Engineer: The target is a DUF2300 domain-containing protein from Betaproteobacteria, and the binder is a nanobody.

Target sequence: MRGICLFILLLTSNQATASTPCQPLPEIQQRLEQLARGWHSTLALETGYAPPARYTVCQLKSGLPFADHPLKRIYIRGLASENDEITLAHEYLHLAFSHHPRGHYEVFIEAMARRLVGVQ

Starting nanobody: QVQLVESGGGLVQPGGSLRLSCAASGSISDLYKYGWYRQAPGKQRELVAHILFFGTTNYADSVKGRFTISRDNAKNTVYLQMNSLKPEDTAVYYCNERRVGGPLSGGGDDGGYNSWGQGTQVTVSS

Co-folded model of the target and the binder:
């Protein structure tokens, strides 16, 4: 009887992210597409880079920012700070490396996002 | 290569205001990061303010609430509005343009390119 409760809880955890609606942010998306084109020659030096042909930047009302690879979506809370701009690049990089194991390695993705966007 | 030209420096009394301008010449891209730095006599160059790709800003604690960085994309010019100036704001102010280059994961510096202006003197004294 004790194992049945764990299996039920695991089955319900995936539905929250799959049901997140997308409220598109077209001006932010257009600007990110322009920046990503400018980053292309630098990112192409990194093994595993394969930029997404298409994606949507979506407004996230609550929770942590994330990328949804199957739906090609980037969810952000806003762009009020340097950290918010780094986060947007971070989620883009999850998509841009999604076909390689590096795309799941948070240390690699965050380091690249900080070098692309941050003041070093 | 881009050249940066600062202007708007000068002598001003404490409590006064100045507006610095940084105009880029040559090929210009709004894909670059822009900032204002300053160097006072006997000190190292320090960040004053920067503005990023989506217009977010960051300021040194010593200037928050008094200085405002802005960008006019049509003119490819970056401004620093300086209000409530203090004697400790006396320095040479430099505009900086930074771009990313080279491998990001190679373990070295970002390989980036920095362009600096010649600087403009700001003197706050009675």
């Amino acid at each position: 009887m004790r194992g049945i409760c764990l299996f039920i809880l695991l089955l319900t955890s995936n539905q929250a992210t799959a049901s997140t609606p997308c409220q598109p942010l077209p001006e932010i998306q257009q600007r990110l597409e322009q920046l990503a084109r400018g980053w292309h020659s630098t990112l192409a030096l990194e093994t595993g880079y394969a930029p997404p042909a298409r994606y949507t930047v979506c407004q996230l009302k609550s929770g942590l920012p994330f990328a949804d690879h199957p739906l090609k979506r980037i969810y952000i809370r806003g762009l009020a700070s340097e950290n918010d701009e780094i986060t947007l690049a971070h989620e883009y990089l999850h998509l841009a490396f999604s076909h390689h194991p590096r795309g799941h390695y948070e240390v690699f993705i965050e380091a690249m996002a900080r070098r692309l966007v941050g003041v070093q | 290569q881009v050249q940066l030209v600062e202007s708007g420096g000068g002598l001003v009394q404490p409590g006064g205001s100045l507006r610095l301008s940084c105009a880029a010449s040559g090929s210009i891209s709004d894909l670059y990061k822009y900032g204002w730095y300053r160097q006072a006599p006997g000190k190292q160059r320090e960040l004053v303010a920067h503005i990023l790709f989506f217009g977010t800003t960051n300021y040194a604690d010593s200037v928050k609430g008094r200085f405002t960085i802005s960008r006019d994309n049509a003119k490819n010019t970056v401004y620093l509005q300086m209000n409530s100036l203090k004697p400790e704001d006396t320095a040479v102010y430099y505009c900086n343009e930074r771009r990313v280059g080279g491998p990001l994961s190679g373990g070295g510096d970002d390989g980036g390119y920095n362009s600096w202006g010649q600087g403009t003197q700001v003197t706050v004294s009675s």

How does it sit, numbering each chain sequentially rather than by an antibody scheme?

Analyst: All structures and binding effects here are computed, not measured. In CDR2, F54 lies among the target's I28, R31, L32, L35, L79, E85 and L88, with L52, F53 and T56 also meeting target E85. CDR1 rests against the target helix bearing R31, Q34 and L35. In CDR3, L104 sits against target T42, M112, R115 and L116, while S105 hydrogen-bonds to target E46.

Engineer: Call the best design so far the parent. Is L52->I an upgrade over it for binding?

Analyst: No, it's a large predicted downgrade. The parent's L52 leans on target E82 and E85, whereas the mutant cannot be placed reliably. Isoleucine is equally hydrophobic but branches nearer the backbone, which may disturb the shape of CDR2.

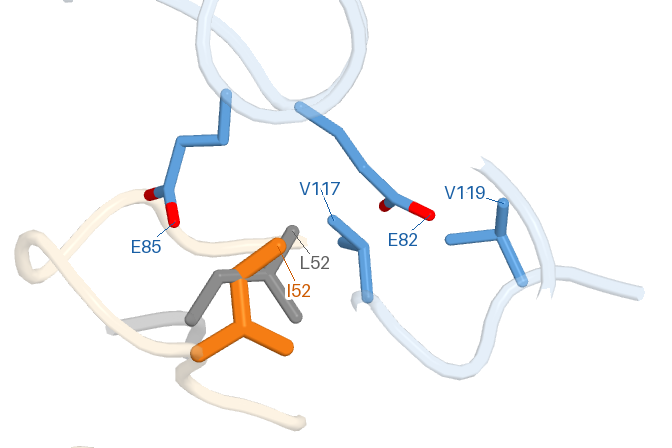
L52->I beside target E82, E85, V117 and V119, with the old side chain gray, the new one orange and target residues blue. In every panel, a dashed line is a polar contact in that particular model; some don't hold up in repeat predictions, and the text doesn't count them.

Engineer: Would F54->N be a gain or a loss for binding?

Analyst: A heavy loss, as modelled. This CDR2 ring fills the largely hydrophobic pocket lined by target I28, L32, L35, L79 and L88. With asparagine, no convincing complex emerges, probably because a small polar amide cannot replace that much nonpolar surface.

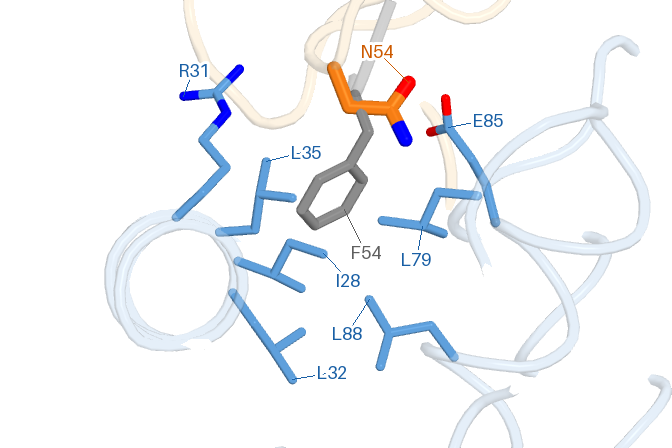
F54->N laid onto the parent's pose, among target I28, R31, L32, L35, L79, E85 and L88.

Engineer: Does L31->I in CDR1 do anything to binding at all?

Analyst: Yes, it's predicted to strengthen it, and this mutant becomes the parent. The leucine touches target Q34 and L35, while isoleucine has no lasting contact. Its neighbors gain some instead: binder D30 meets target G38, and binder Y32 meets target L35 and W39. Meanwhile, binder F53 loses target W39 and V117, and binder H50 loses target V119. The benefit may come from CDR1 settling differently.

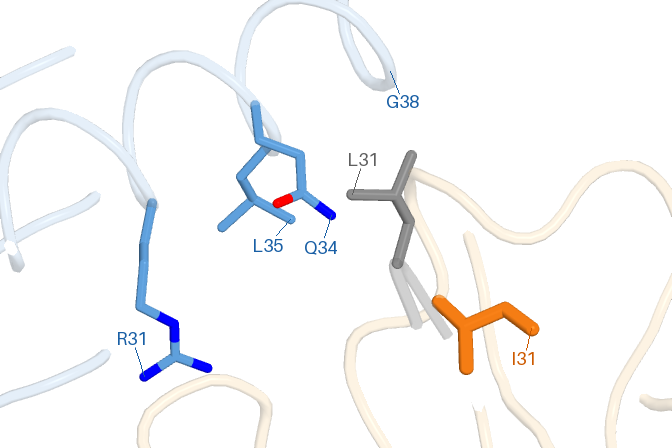
Binder L31->I beside target R31, Q34, L35 and G38.

Engineer: Should N58->K go into the affinity-maturation round?

Analyst: Yes, it seems to boost predicted binding, so it joins I31 in the parent. Neither residue at this CDR2 position holds a contact with the target. Nearby, binder T56 trades packing against target A80 and E85 for packing against E82 and a hydrogen bond to the S81 backbone. Those shifts don't clearly explain the gain.

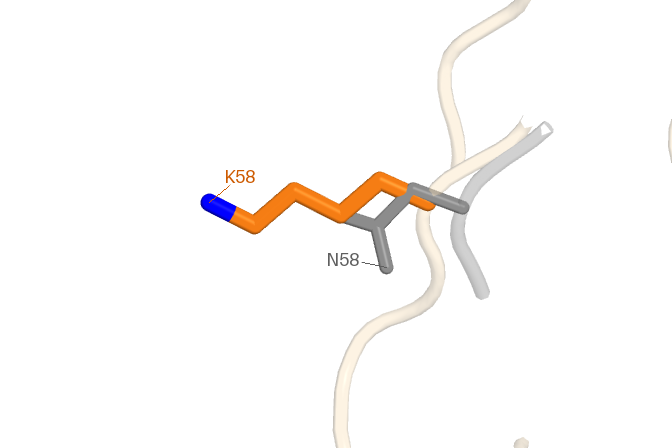
N58->K, with no target residue close enough to be drawn.

Engineer: How does the L104->I mutant stack up against the parent?

Analyst: Roughly level in predicted binding, so leucine stays. At this CDR3 position, both side chains touch target T42, M112 and L116, and the backbone bonds to target E46 and R115 persist. Isoleucine adds packing against R115. This patch apparently accepts either aliphatic shape.

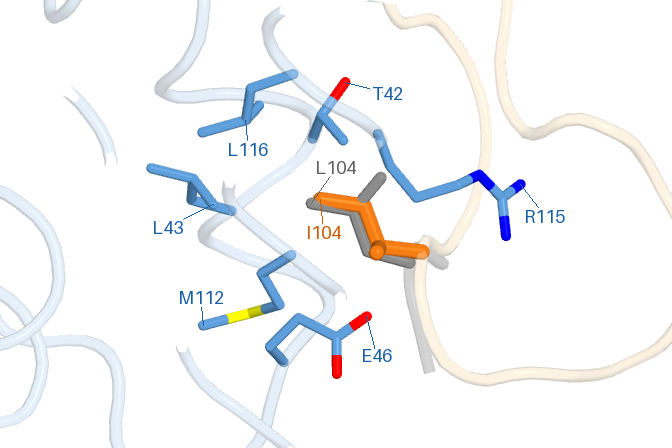
L104->I among target T42, L43, E46, M112, R115 and L116.

Engineer: Is the F53->M mutant a stronger or weaker binder than the parent?

Analyst: Much weaker, by prediction. In CDR2, F53 lies against target R31 and L35, and its backbone hydrogen-bonds to that arginine. The methionine mutant has no dependable placement. A flexible chain may lack the support that a flat, rigid ring gives against this helix.

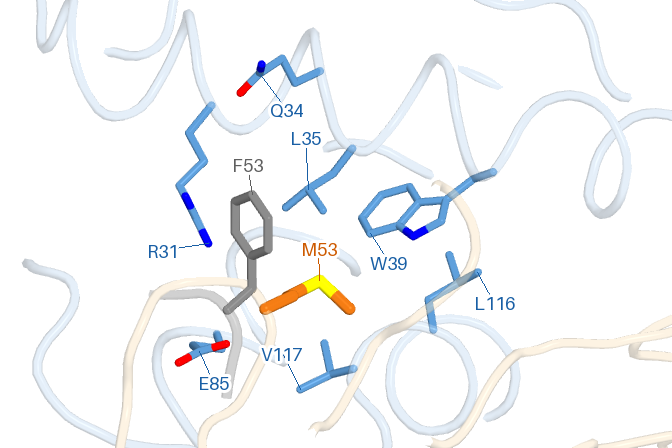
F53->M with target R31, Q34, L35, W39, E85, L116 and V117.

Engineer: Is T56->H an upgrade for binding?

Analyst: No, it's a steep computed downgrade. This CDR2 threonine hydrogen-bonds to the target's S81 backbone and to E85. Histidine keeps the main-chain bond to E85 but loses both side-chain bonds. It bonds to the target's E82 backbone instead, and binder H50 also reaches E82. These seem poor substitutes for a small hydroxyl beside the E85 carboxylate.

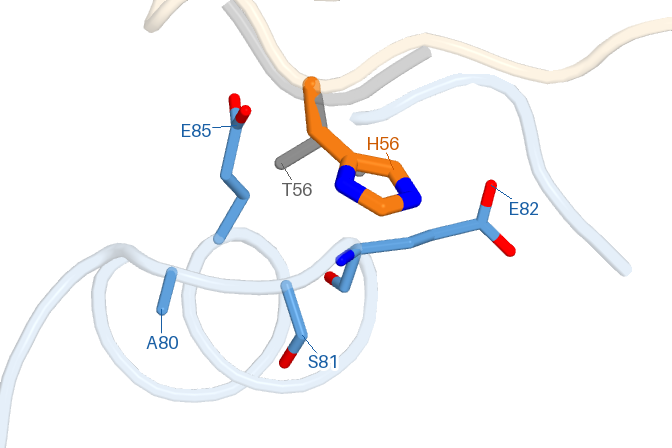
T56->H beside target A80, S81, E82 and E85.

Engineer: Would T56->M be a gain or a loss?

Analyst: A large predicted loss. Methionine spreads across target L79, A80, S81, E82 and E85, and binder K58 gains a salt bridge with target E82. Yet threonine's side-chain hydrogen bonds vanish again. Together, the two mutants suggest that a compact polar fit matters more here than broader contact.

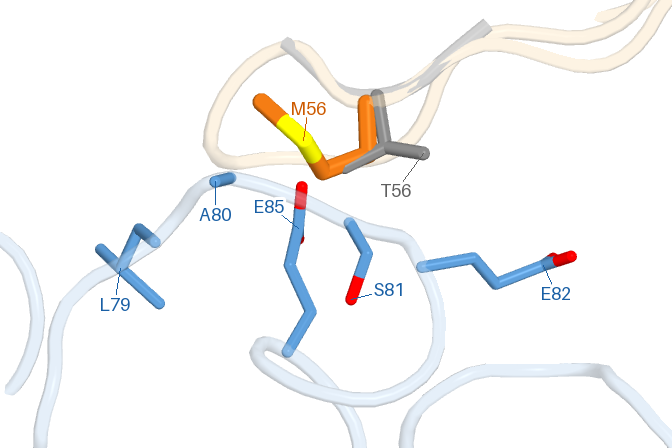
T56->M beside target L79, A80, S81, E82 and E85.

Engineer: Does F53->H do anything to binding?

Analyst: Yes, it sharply weakens modelled binding. Where phenylalanine rests on target R31 and L35, histidine yields no trustworthy arrangement to inspect. Taken with methionine, this suggests that neither a ring nor hydrophobicity is enough alone, and that the site favors both.

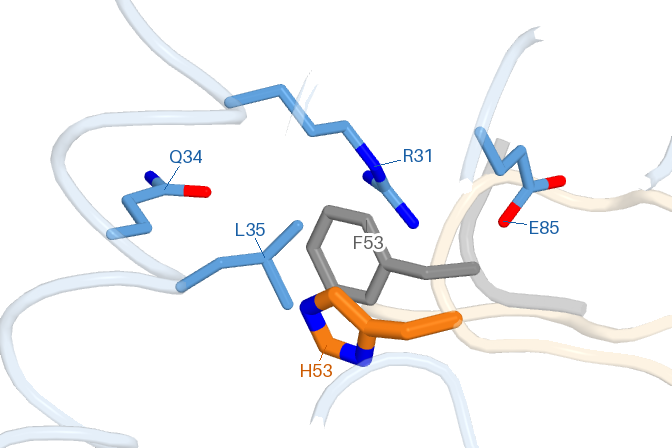
F53->H beside target R31, Q34, L35 and E85.

Engineer: Should L104->R go into affinity maturation?

Analyst: No, it's expected to undermine binding badly. Leucine nestles against target T42, M112 and L116, while the arginine mutant finds no well-defined docking. A long, charged side chain is probably hard to bury in that mostly nonpolar patch, especially beside the target's positive R115.

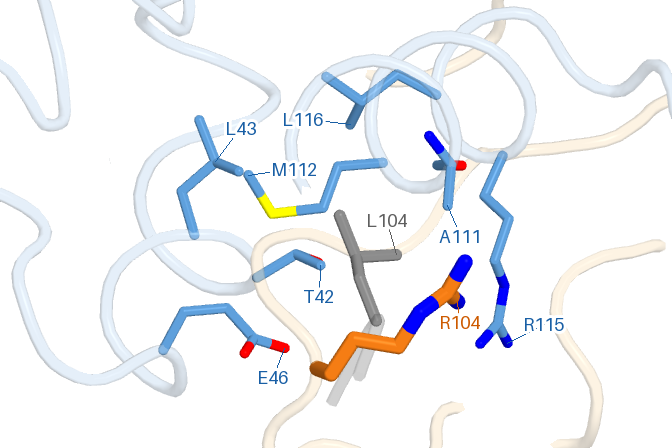
L104->R laid onto the parent's pose, among target T42, L43, E46, A111, M112, R115 and L116.

Engineer: How does S105->A compare with the parent on binding?

Analyst: About level in the predictions, so it isn't carried forward. This CDR3 position loses its side-chain hydrogen bond to target E46, keeps the backbone one and picks up contact with target F108. The hydroxyl appears dispensable, or the new contact offsets its loss.

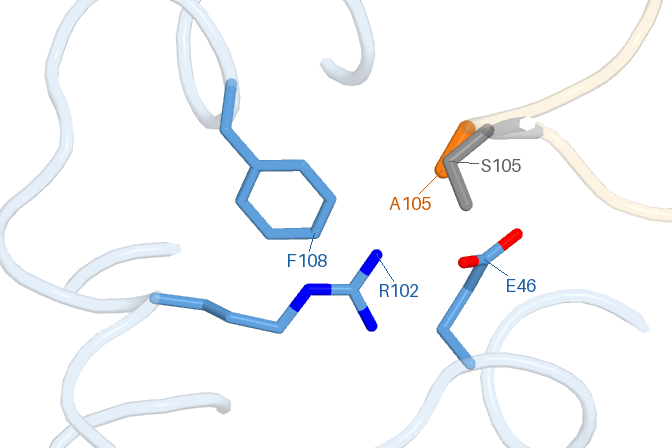
S105->A near target E46, R102 and F108.

Engineer: Is the S105->F mutant a stronger or weaker binder?

Analyst: Stronger, as computed, and it becomes the parent. Serine's hydrogen bonds to target E46 go, as does the one from binder L104's backbone. In exchange, the ring lies against target E46, F108, A111, M112 and R115. Covering that largely hydrophobic helix face plausibly drives the gain, though new hydrogen bonds from binder S29 to target Q34 and binder H50 to target E82 may contribute.

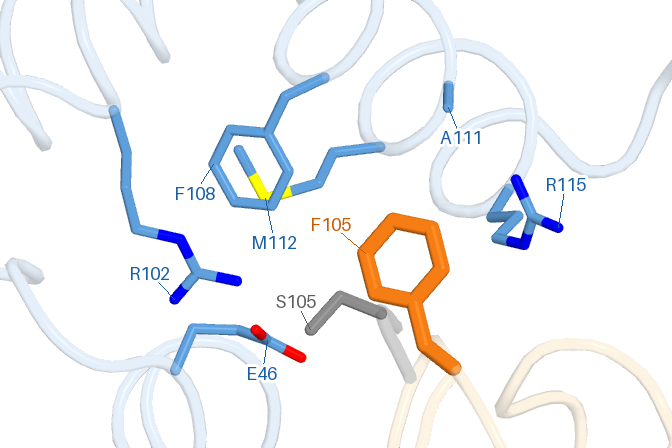
S105->F with target E46, R102, F108, A111, M112 and R115.

Engineer: Is R98->Q an upgrade over this parent?

Analyst: No, it's a major downgrade in predicted binding. From CDR3, R98 hydrogen-bonds to the target's R115 backbone and touches G118. Glutamine keeps no stable hold on the target, and binder H50 and L52 lose target E82 and V117, respectively. Arginine's length and charge probably suit the exposed carbonyls near that helix's end.

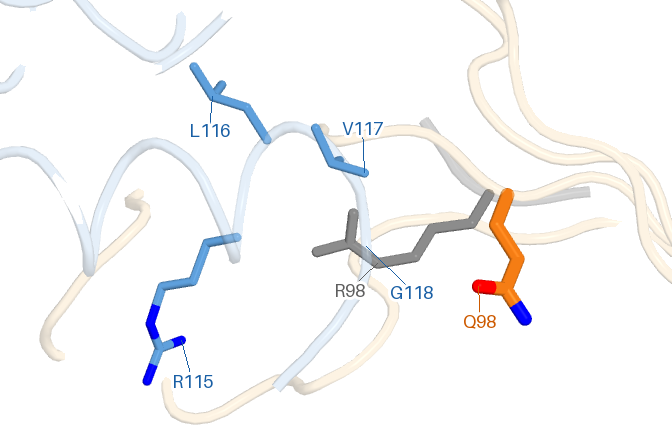
R98->Q near target R115, L116, V117 and G118.

Engineer: Would F105->W be a gain or a loss?

Analyst: A loss, in the modelled complex. Tryptophan keeps target F108 and A111, and the binder regains backbone bonds to target E46. But the larger ring leaves target M112 and R115 for the target's Y105 and V107. It may be too bulky for the spot phenylalanine occupies.

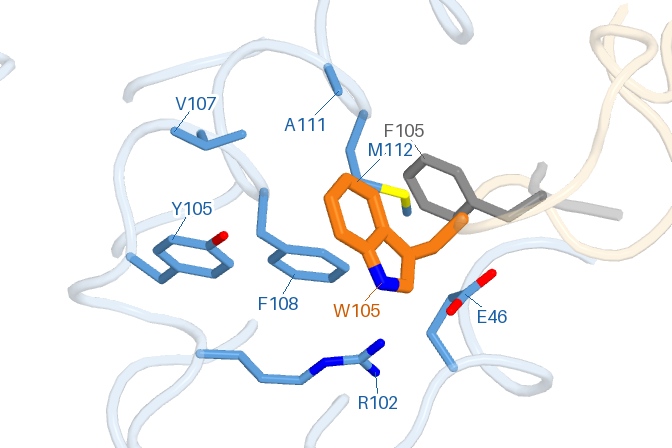
Binder F105->W with target E46, R102, Y105, V107, F108, A111 and M112.

Engineer: Does F105->I affect binding at all?

Analyst: Yes, it's predicted to weaken it. Isoleucine touches target E46 and M112 and makes a backbone bond to E46, but loses F108, A111 and R115. Elsewhere in CDR3, V100 loses target W39 and G102 loses its bond to target T42. Isoleucine seems too short to span the patch.

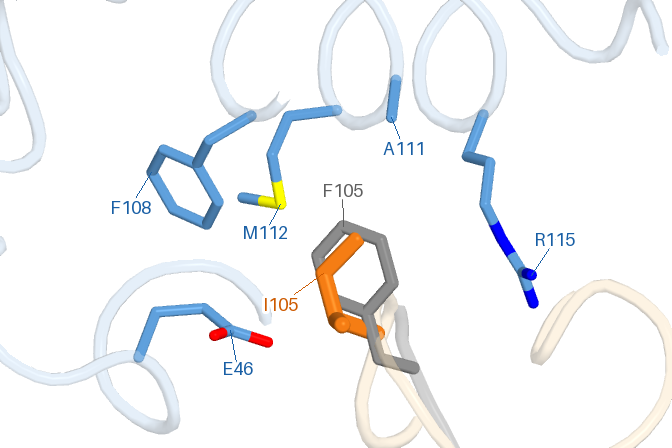
F105->I with target E46, F108, A111, M112 and R115.

Engineer: Does G102->E belong in the affinity-maturation round?

Analyst: No, it seems to undermine predicted binding severely. This CDR3 glycine bonds to target T42 through its backbone. Glutamate touches and hydrogen-bonds to target S41 and T42, but binder V100, P103 and L104 lose target W39, L45 and L116, respectively. The added side chain likely displaces the loop from its hydrophobic contacts.

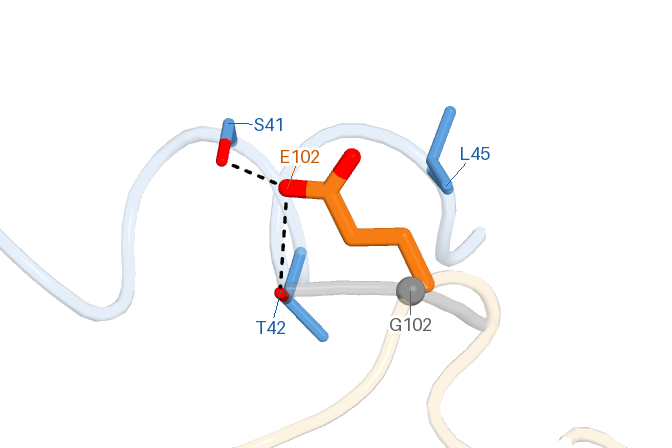
G102->E beside target S41, T42 and L45.

Engineer: Which design comes out best overall?

Analyst: The one carrying L31->I/N58->K/S105->F. Its predicted binding is far better than the starting design's, and its interface is modelled with confidence.

Final sequence: QVQLVESGGGLVQPGGSLRLSCAASGSISDIYKYGWYRQAPGKQRELVAHILFFGTTKYADSVKGRFTISRDNAKNTVYLQMNSLKPEDTAVYYCNERRVGGPLFGGGDDGGYNSWGQGTQVTVSS

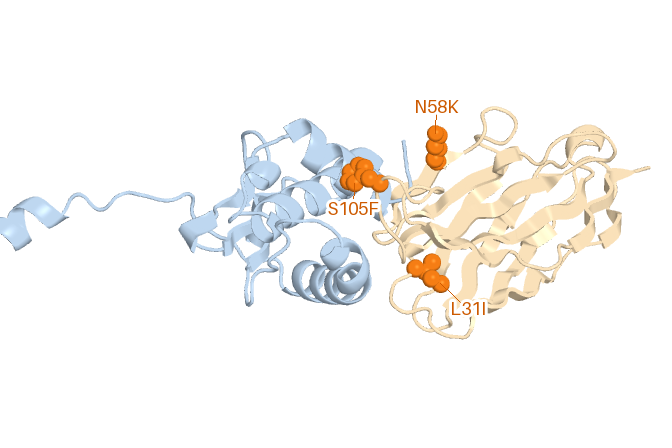
The whole final complex, with the target pale blue, the binder pale orange and side chains that differ from the start as orange spheres.

Engineer: So what does this target want from a binder?

Analyst: The predictions favor two hydrophobic anchors supported by well-placed hydrogen bonds. In CDR2, that means phenylalanines at 53 and 54 against the surface around target L35, leucine at 52, and threonine at 56 bonding to target E85. In CDR3, it means leucine or isoleucine at 104 against target M112 and L116, phenylalanine at 105 spanning target F108 to R115, arginine at 98 reaching the target backbone, and glycine at 102. Binder I31 and K58 are favored too, apparently indirectly.

The predictions argue against polar or charged replacements at binder 53, 54 and 104, bulk at 56 or 102, and shortening R98 to glutamine. Even hydrophobic swaps need the appropriate shape: isoleucine at 52, methionine at 53, and tryptophan or isoleucine at 105 all fall behind the favored residues.